# Refining a nanobody against 5-formyltetrahydrofolate cyclo-ligase

The starting design was a 124-residue nanobody, modelled against a largely helical patch of 5-formyltetrahydrofolate cyclo-ligase from Bittarella massiliensis. Every structure and outcome here was computed, and none was measured in an experiment.

Target sequence: MAEKAVSKKEARERARSYRQGLRPGPKNKMDTAIARGFFEGAGGDERGAALYYSLPQEVDTRRIMRRLLAEGKRVYLPQTSPAGKMRMVRFEGSRQLAKGPYGILEPTGSTVLDKRMALPILVPGLAFDRRGHRVGYGGGYYDRYLKNYPGLKVGLCYEACLLDEIEVDPWDQPVDILLTERGEYAAKR

Starting nanobody: QVQLQESGGGLVQAGGSLRLSCAASEHIFGILPTGWFRQAPGKEREFVAAIKVIGGTTYYADSVKGRFTISRDNAKRTQYLQMSSLKPEDTAVYYCAASFNEYGLSDPKEYDYWGQGTQVTVSS

Predicted complex (target, then binder):
């Protein structure tokens, strides 16, 4: 049997197993390398970036966010509503965070990112494949937000969570770049 | 570029108290974890204390626990190190530092910005 497509369920299971076994030291080294890769590439945009506020087992975007803010650049973070809609809201410091509807910290500000700015956006996922497809925890928030998004879409993952091919649905929105601790890869067409 | 400036150092008698301040040129105190390190002549720079941004969790070296208190005033963009029950072995140059990273805050290699230091001398 060829190692072509894995199901979304299998991709999630592999990614969760890897992340559960990941120790803090090796994780820190990988997160450091990923942050360096971002700033050597899309992180050079003088205006800023859209990111996500990472959970402990995700790629650490908090260090990326902190450096962007320290450099005087704009940071936008996701804010969700009960209706399943997501918008990117300007974030300037820790006082602008509160628990959202799902118990995850979200920005409390009201300055919404205009997609026409075409800022680079860092996209979370449990696993990605070489074509830029991703598997998350569900909900479809990023697939809806990324539809017609004009800026560079950068998927962050550990190399161990980057698969050759994951089964996809017609509505899935791929990223343009995959960034791991080993480098960046343009998504295969 | 972030700049950090320490103040409040000086000469103090053993058993005395001193409060160090660290001011920042940017809005880093709502963003970056910060810490204090010290270096005595002929010794390596050693960890003293650190404080996280969210939750305000504090960490102390065993040698200062119970005697030193790290705190922060975000409105003044200033971090403080309150030192009490000072001993001659606390004599050192004290450095303020800030990090992009919450991992390993006791490791000076994890810090991205450093102040120039302030001398604390504890006489017997």
């Amino acid at each position: 049997m060829a190692e072509k497509a894995v199901s979304k369920k299998e991709a999630r299971e592999r990614a969760r197993s890897y992340r559960q076994g990941l120790r803090p030291g090796p994780k820190n080294k990988m997160d450091t390398a990923i942050a360096r890769g971002f700033f050597e590439g899309a992180g050079g945009d003088e205006r800023g970036a859209a990111l996500y506020y990472s959970l402990p087992q995700e790629v650490d975007t908090r260090r990326i966010m902190r450096r962007l803010l320290a450099e005087g650049k704009r940071v936008y973070l996701p804010q969700t509503s009960p209706a399943g809609k997501m918008r990117m809201v300007r974030f300037e410091g820790s006082r602008q965070l509160a628990k959202g509807p799902y118990g995850i910290l979200e920005p409390t500000g009201s300055t919404v990112l205009d997609k026409r700015m075409a800022l680079p956006i860092l996209v979370p996922g449990l696993a990605f494949d070489r074509r830029g497809h991703r598997v998350g925890y569900g909900g479809g928030y990023y697939d809806r937000y990324l539809k017609n998004y004009p800026g560079l879409k950068v998927g962050l993952c550990y190399e161990a969570c980057l698969l050759d091919e994951i089964e996809v649905d017609p509505w899935d929105q791929p990223v343009d770049i995959l960034l791991t601790e080993r480098g960046e890869y343009a998504a295969k067409r | 570029q972030v700049q950090l400036q320490e103040s409040g150092g000086g000469l103090v008698q053993a058993g005395g108290s001193l409060r160090l301040s660290c001011a920042a040129s940017e809005h880093i105190f709502g963003i970056l974890p910060t810490g204090w390190f010290r270096q005595a002549p002929g010794k390596e720079r050693e960890f003293v204390a650190a404080i996280k941004v969210i939750g305000g969790t504090t960490y102390y070296a065993d040698s200062v626990k119970g005697r030193f208190t790290i705190s922060r005033d975000n409105a003044k963009r200033t971090q403080y190190l309150q030192m009490s029950s000072l001993k001659p072995e606390d004599t050192a140059v004290y450095y303020c530092a800030a990090s992009f990273n919450e991992y390993g805050l006791s490791d000076p290699k994890e810090y991205d910005y450093w102040g120039q230091g302030t001398q604390v001398t504890v006489s017997s």

Residues are numbered sequentially along each chain, not by an antibody convention. Two of the nanobody's binding loops, CDR1 and CDR3, converged on target Arg66. In CDR1, Ile31, Leu32 and Pro33 all lay against this arginine. Ile31 also hydrogen-bonded to it through the backbone and touched target Leu69, while the backbone of binder Gly30 bonded to target Ser94.

In CDR3, Phe100 made another backbone hydrogen bond to Arg66 and rested on target Arg66, Arg67 and Ala70. Binder Glu102 formed a salt bridge with Arg66, Asn101 hydrogen-bonded to target Asn28 and Arg63, and Tyr103 covered target Pro24, Gly25 and Asn28.

Each design below was made from the incumbent, meaning the best design up to that point, and compared with it. All mutations were in the binder.

## 1. Isoleucine 31 to serine

In the isoleucine 31 to serine variant, predicted recognition of the target was poorer. Serine can offer the same backbone hydrogen bond, but little of the hydrocarbon surface that had met target Arg66 and Leu69. Lost packing was a plausible cause, although the variant could not be placed reliably on the target.

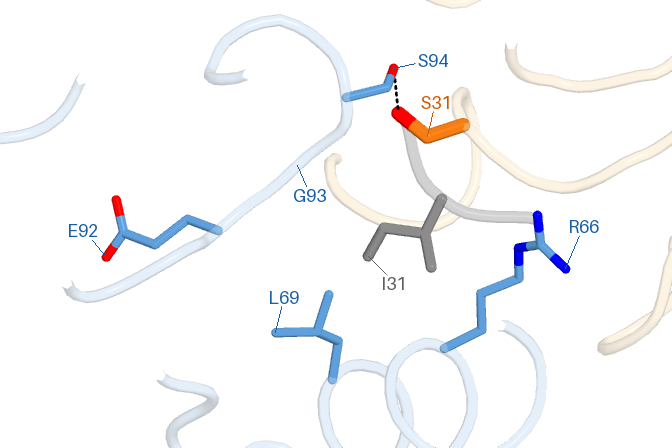
Isoleucine 31 to serine, with the old side chain in gray, the new one in orange and target residues, including Arg66, Leu69 and Ser94, in blue. In every panel, a dashed line is a polar contact in that particular model; the description keeps to bonds found in a majority of the models.

## 2. Leucine 32 to isoleucine, valine 53 to alanine

When the binder took on leucine 32 to isoleucine and valine 53 to alanine, its engagement was predicted to be impaired. Leu32 had leaned on target Arg66, while Val53, in CDR2, had only grazed target Ser94. With two mutations and no dependable structure, neither could be singled out.

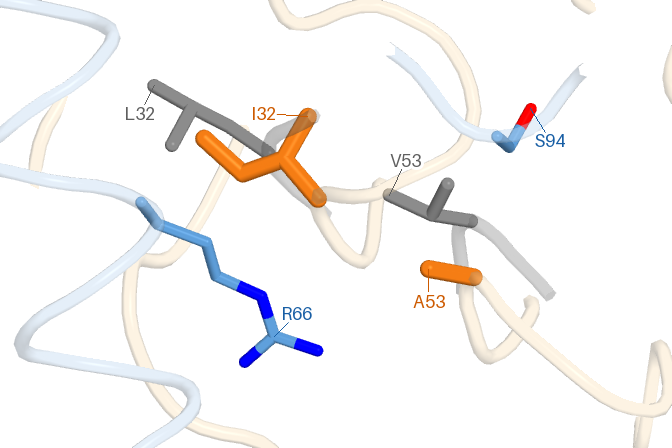
Leucine 32 to isoleucine and valine 53 to alanine, with target Arg66 and Ser94.

## 3. Asparagine 101 to arginine

Asparagine 101 to arginine yielded a binder expected to grip the target less firmly than the incumbent. Its binding geometry was uncertain. Asn101 had bonded to target Asn28 and Arg63, and a long, positive side chain may have been hard to accommodate beside the target's own arginines.

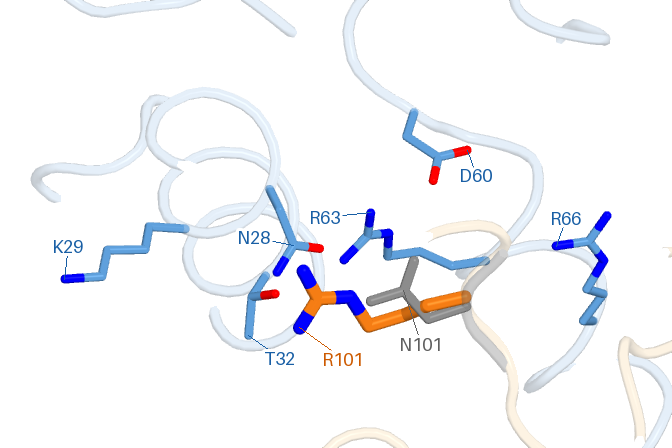
Asparagine 101 to arginine, laid onto the incumbent's pose near target Asn28, Asp60, Arg63 and Arg66.

## 4. Glutamate 110 to leucine

Introducing glutamate 110 to leucine brought a decline in predicted binding. Glu110 had merely brushed target Asn28, and the variant had no trustworthy placement, so contacts did not explain the result. Removing a negative charge may have been unfavorable near this arginine-rich patch. The starting design remained the incumbent.

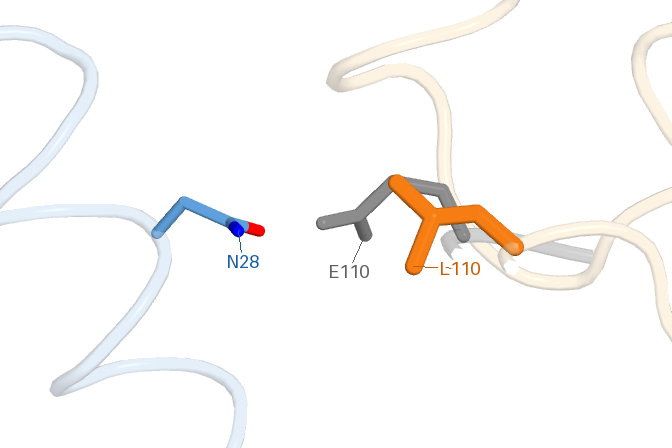
Glutamate 110 to leucine, with target Asn28.

## 5. Leucine 32 to methionine, phenylalanine 100 to leucine, asparagine 101 to serine

Carrying leucine 32 to methionine, phenylalanine 100 to leucine and asparagine 101 to serine, the binder improved in predicted binding and became the incumbent. Met32 still lay against target Arg66. Leu100 kept the backbone bond and the packing on target Arg66 and Arg67 but gave up Ala70, and Ser101 bonded to target Arg63 alone.

Elsewhere, binder Ile54 gained packing on target Arg62, while binder Ile31 and Glu102 lost theirs on Arg66. Smaller CDR3 side chains may have let the loops settle differently, but no single mutation could be credited.

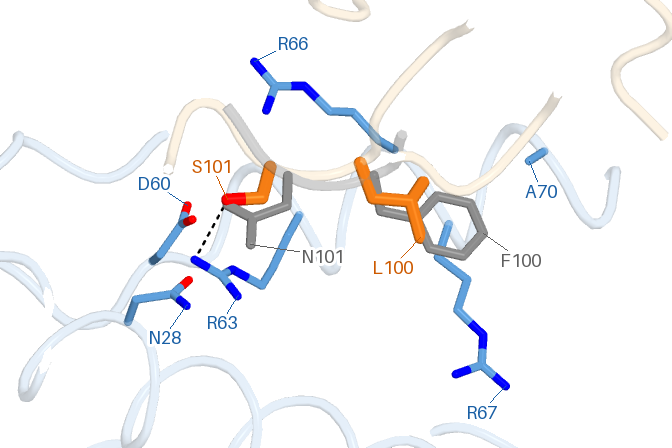
Phenylalanine 100 to leucine and asparagine 101 to serine, with target Asn28, Arg63, Arg66, Arg67 and Ala70.

## 6. Proline 33 to tyrosine, tyrosine 103 to phenylalanine

In the variant with proline 33 to tyrosine and tyrosine 103 to phenylalanine, computed recognition was far poorer. Pro33 had lightly touched target Arg66, and Tyr103 had covered target Pro24, Gly25 and Asn28. No convincing complex emerged. Replacing a rigid proline with a bulky residue could have disturbed CDR1, or the hydroxyl of Tyr103 could have mattered.

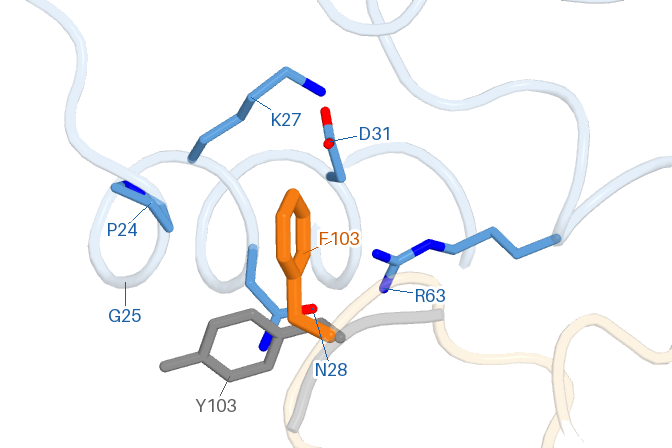
Tyrosine 103 to phenylalanine, laid onto the incumbent's pose near target Pro24, Gly25 and Asn28.

## 7. Serine 101 to glutamine, tyrosine 103 to methionine

Once the binder took on serine 101 to glutamine and tyrosine 103 to methionine, its predicted engagement was severely impaired. Glutamine may have been too long to reproduce serine's bond to target Arg63, and methionine lacked the flat ring that had rested on target Pro24, Gly25 and Asn28. Both explanations were tentative, since the mutations came together and the pose was unresolved.

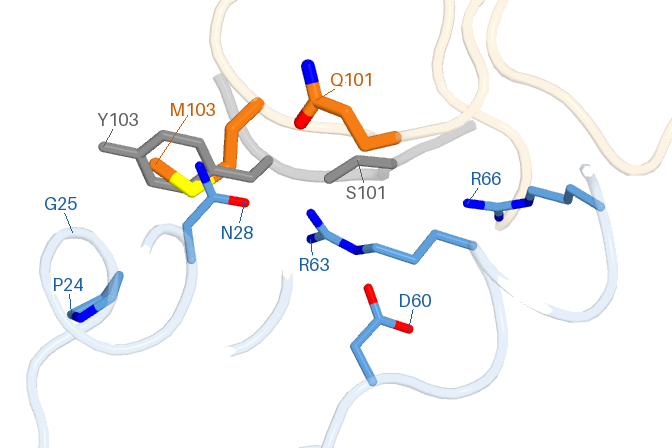
Serine 101 to glutamine and tyrosine 103 to methionine, with target Pro24, Gly25, Asn28 and Arg63.

## 8. Valine 53 to glutamine, isoleucine 54 to valine

Valine 53 to glutamine and isoleucine 54 to valine yielded a binder predicted to grip more firmly, and both were carried forward. Where Val53 had scarcely reached target Arg66, the longer, polar Gln53 hydrogen-bonded to it. Val54 kept only a trace of isoleucine's contact with target Arg62, and binder Ile31 lost packing on target Phe91. An amide oxygen is a good partner for arginine, so the new bond may have outweighed those losses.

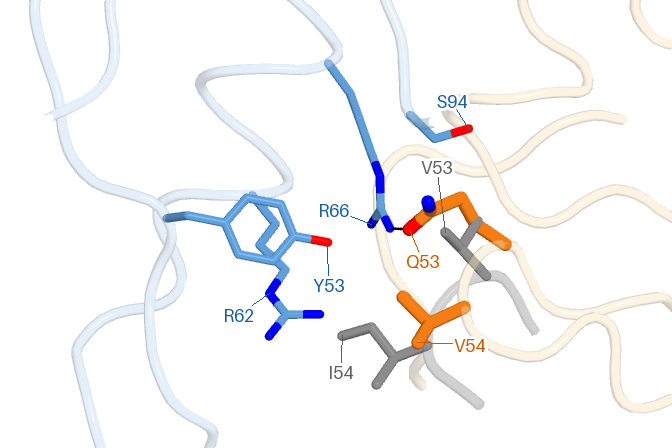
Valine 53 to glutamine and isoleucine 54 to valine, with target Tyr53, Arg62, Arg66 and Ser94.

## 9. Tyrosine 113 to arginine

Introducing tyrosine 113 to arginine produced a steep decline in modelled binding. Tyr113 had only skimmed target Ala70, and arginine found no stable partner. Binder Val2 also lost its packing on Ala70, as did Met32 on target Arg66, although binder Ile31 and Gln53 gained contacts with target Phe91 and Tyr53, respectively. The tyrosine may have been supporting neighboring parts of the binder.

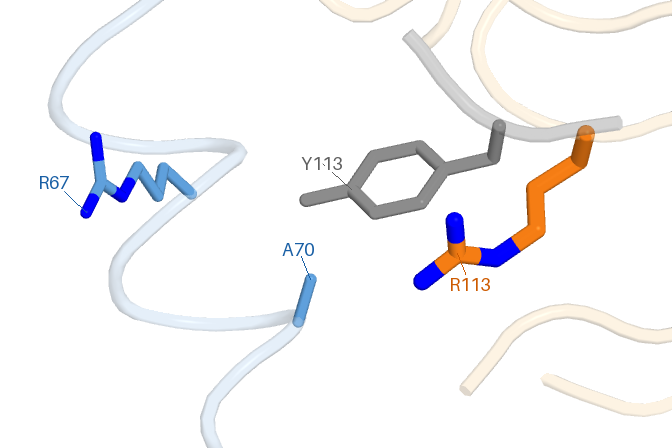
Tyrosine 113 to arginine, with target Arg67 and Ala70.

## 10. Methionine 32 to phenylalanine

Carrying methionine 32 to phenylalanine, the binder was predicted to bind better and replaced the incumbent. Both side chains met target Arg66, but an aromatic ring offers arginine a broad face and a possible cation–π interaction, which may explain the gain. Binder Pro33 also settled against Arg66, and binder Gln53 added a hydrogen bond to target Tyr53.

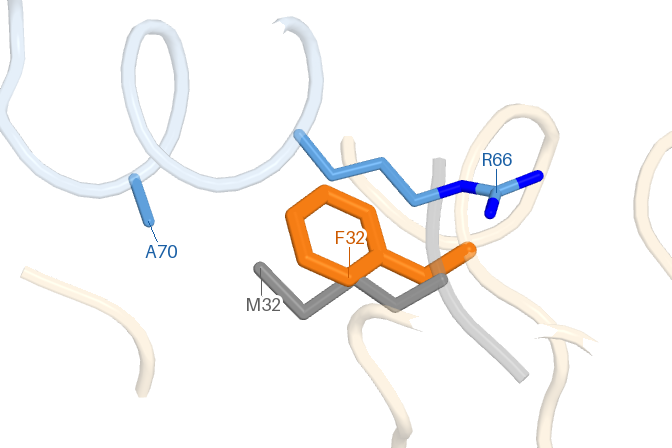
Methionine 32 to phenylalanine, with target Arg66 and Ala70.

## 11. Isoleucine 31 to serine

In the isoleucine 31 to serine variant of the new incumbent, predicted recognition was poorer. By this stage Ile31 nestled against target Phe91, Gly93 and Ser94. Serine preserved the backbone bond to target Arg66 but lost all three packing contacts, suggesting that the hydrophobic side chain contributed in its own right.

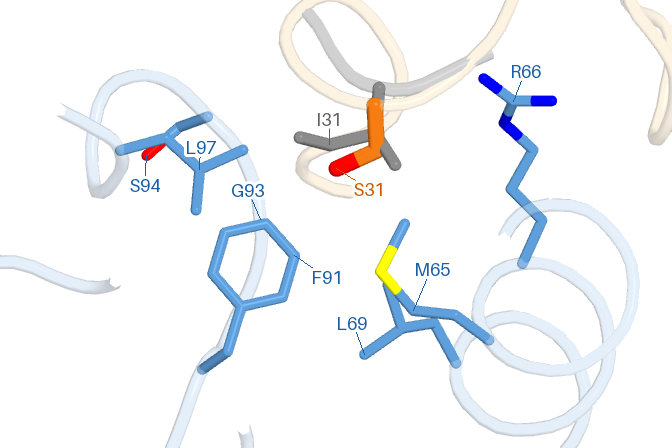
Isoleucine 31 to serine, with target Arg66, Phe91, Gly93 and Ser94.

## 12. Isoleucine 31 to serine, valine 54 to isoleucine

When the binder took on isoleucine 31 to serine and valine 54 to isoleucine, its expected engagement was impaired. Ser31 again lost the packing around target Phe91, and binder Val2 came away from target Ala70. Ile54 reached target Tyr53, whereas valine had lacked a consistent partner. Binder His27 bonded to the backbone of target Glu92 and binder Ile28 met target Leu69, but these additions apparently did not compensate.

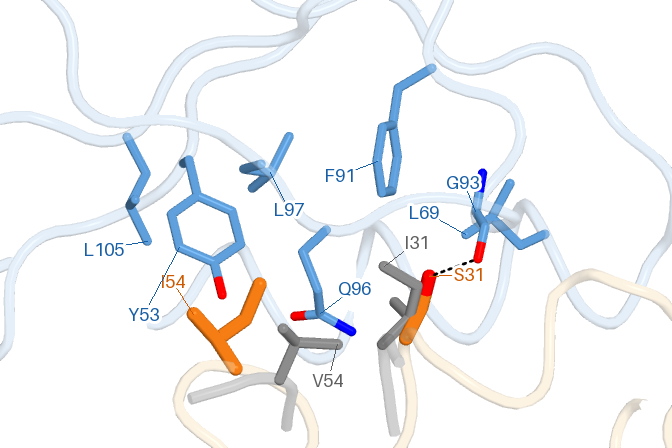
Isoleucine 31 to serine and valine 54 to isoleucine, with target Tyr53, Leu69, Phe91 and Gly93.

## 13. Tyrosine 113 to glutamine

Tyrosine 113 to glutamine yielded a binder computed to grip far less firmly. In this incumbent Tyr113 rested on target Ala70, and glutamine made no lasting contact. Because a neutral replacement fared badly, as arginine had, loss of the ring seemed a likelier shared cause than charge.

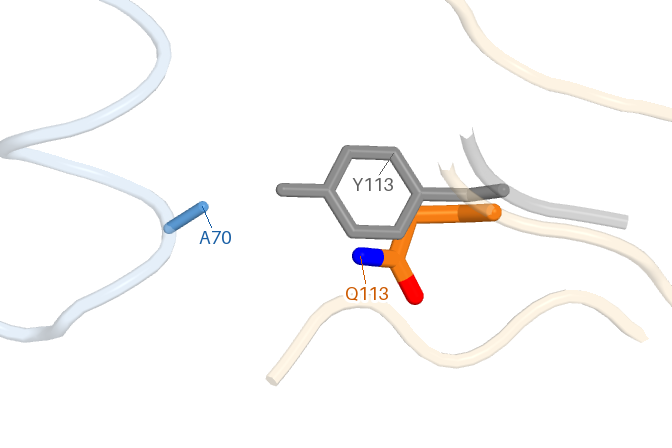
Tyrosine 113 to glutamine, with target Ala70.

## 14. Isoleucine 31 to serine, glutamine 53 to valine

Introducing isoleucine 31 to serine with glutamine 53 to valine gave a large decline in predicted binding. The binder shifted on the target, and Ser31 exchanged isoleucine's packing for a bond to the backbone of target Ser94. Val53 could not replace glutamine's hydrogen bonds to target Tyr53 and Arg66. The drop exceeded that from Ser31 alone, suggesting that those bonds mattered.

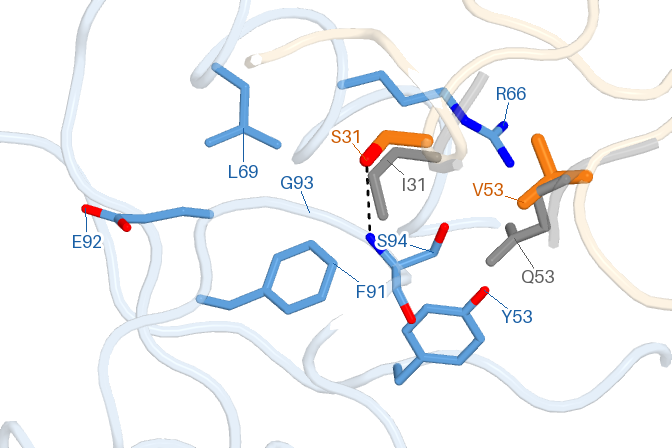
Isoleucine 31 to serine and glutamine 53 to valine, with target Tyr53, Arg66, Phe91 and Ser94.

## 15. Phenylalanine 32 to serine, tyrosine 113 to phenylalanine

Carrying phenylalanine 32 to serine and tyrosine 113 to phenylalanine, the binder was impaired in modelled binding. Ser32 still touched target Arg66, and Phe113 still rested on target Ala70. Binder Val2 gained a backbone bond to Ala70, and binder His27 met target Gly93 and Ser94 as Ile31 left Ser94. Serine's much smaller surface was a plausible cause, though the missing tyrosine hydroxyl could not be excluded.

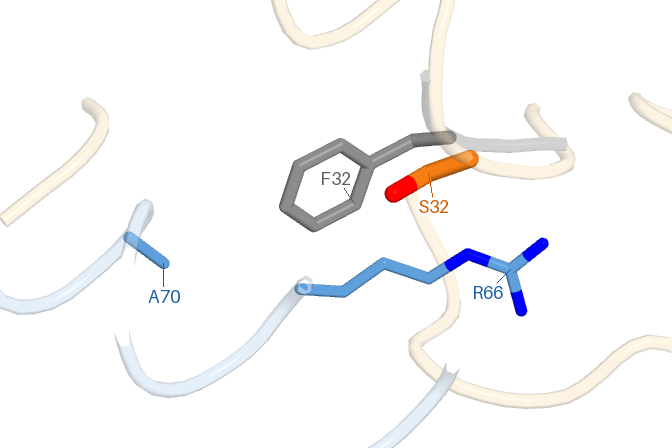
Phenylalanine 32 to serine, with target Arg66 and Ala70.

## 16. Valine 54 to isoleucine

In the valine 54 to isoleucine variant, predicted recognition was about the same, and the incumbent stayed. Val54 had no persistent contact, and isoleucine only grazed target Ser94, while binder Gln53 gained a bond to target Arg62. This tolerance pointed to Gln53 as the likelier source of the gain in design 8.

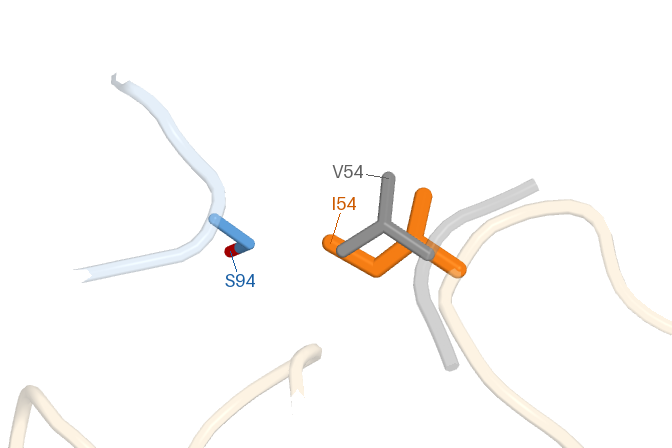
Valine 54 to isoleucine, with target Ser94.

## The resulting nanobody

Design 10 was the best overall: QVQLQESGGGLVQAGGSLRLSCAASEHIFGIFPTGWFRQAPGKEREFVAAIKQVGGTTYYADSVKGRFTISRDNAKRTQYLQMSSLKPEDTAVYYCAASLSEYGLSDPKEYDYWGQGTQVTVSS

It differed from the start by Phe32, Gln53, Val54, Leu100 and Ser101. Its predicted binding was far better, although the modelled interface was only moderately certain.

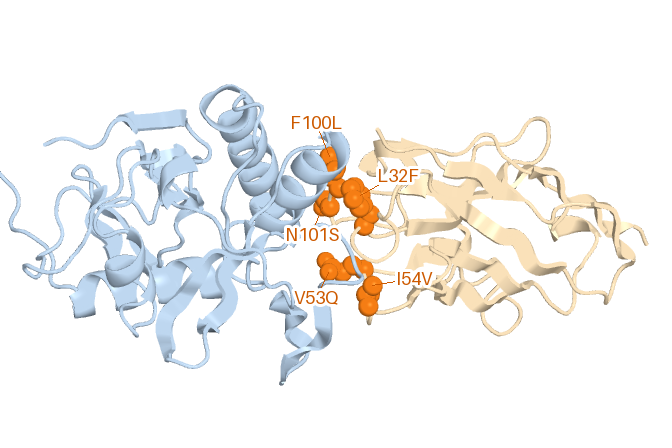
The whole final complex, with the target in pale blue, the binder in pale orange and the side chains that differ from the start as orange spheres.

## What this target wants from a binder

The predictions favored surrounding target Arg66 with complementary chemistry. The binder supplied an aromatic ring at 32 with proline beside it, an acid at 102, backbone hydrogen bonds from 31 and 100, and a glutamine at 53 that also reached target Tyr53.

Around that center, they favored hydrophobic Ile31 against the target's Phe91 loop and an aromatic residue at 113 beside target Ala70. Leucine at 100, a small polar residue at 101 facing target Arg63, and Tyr103 over target Pro24 completed the interface, although their support came mostly from combined mutations. Binder position 54 accepted either valine or isoleucine.

The predictions disfavored serine at 31, arginine at 101, leucine in place of Glu110, and flexible polar replacements for Tyr113. Extra contacts at the edges did not rescue designs that had given up the packing of Ile31.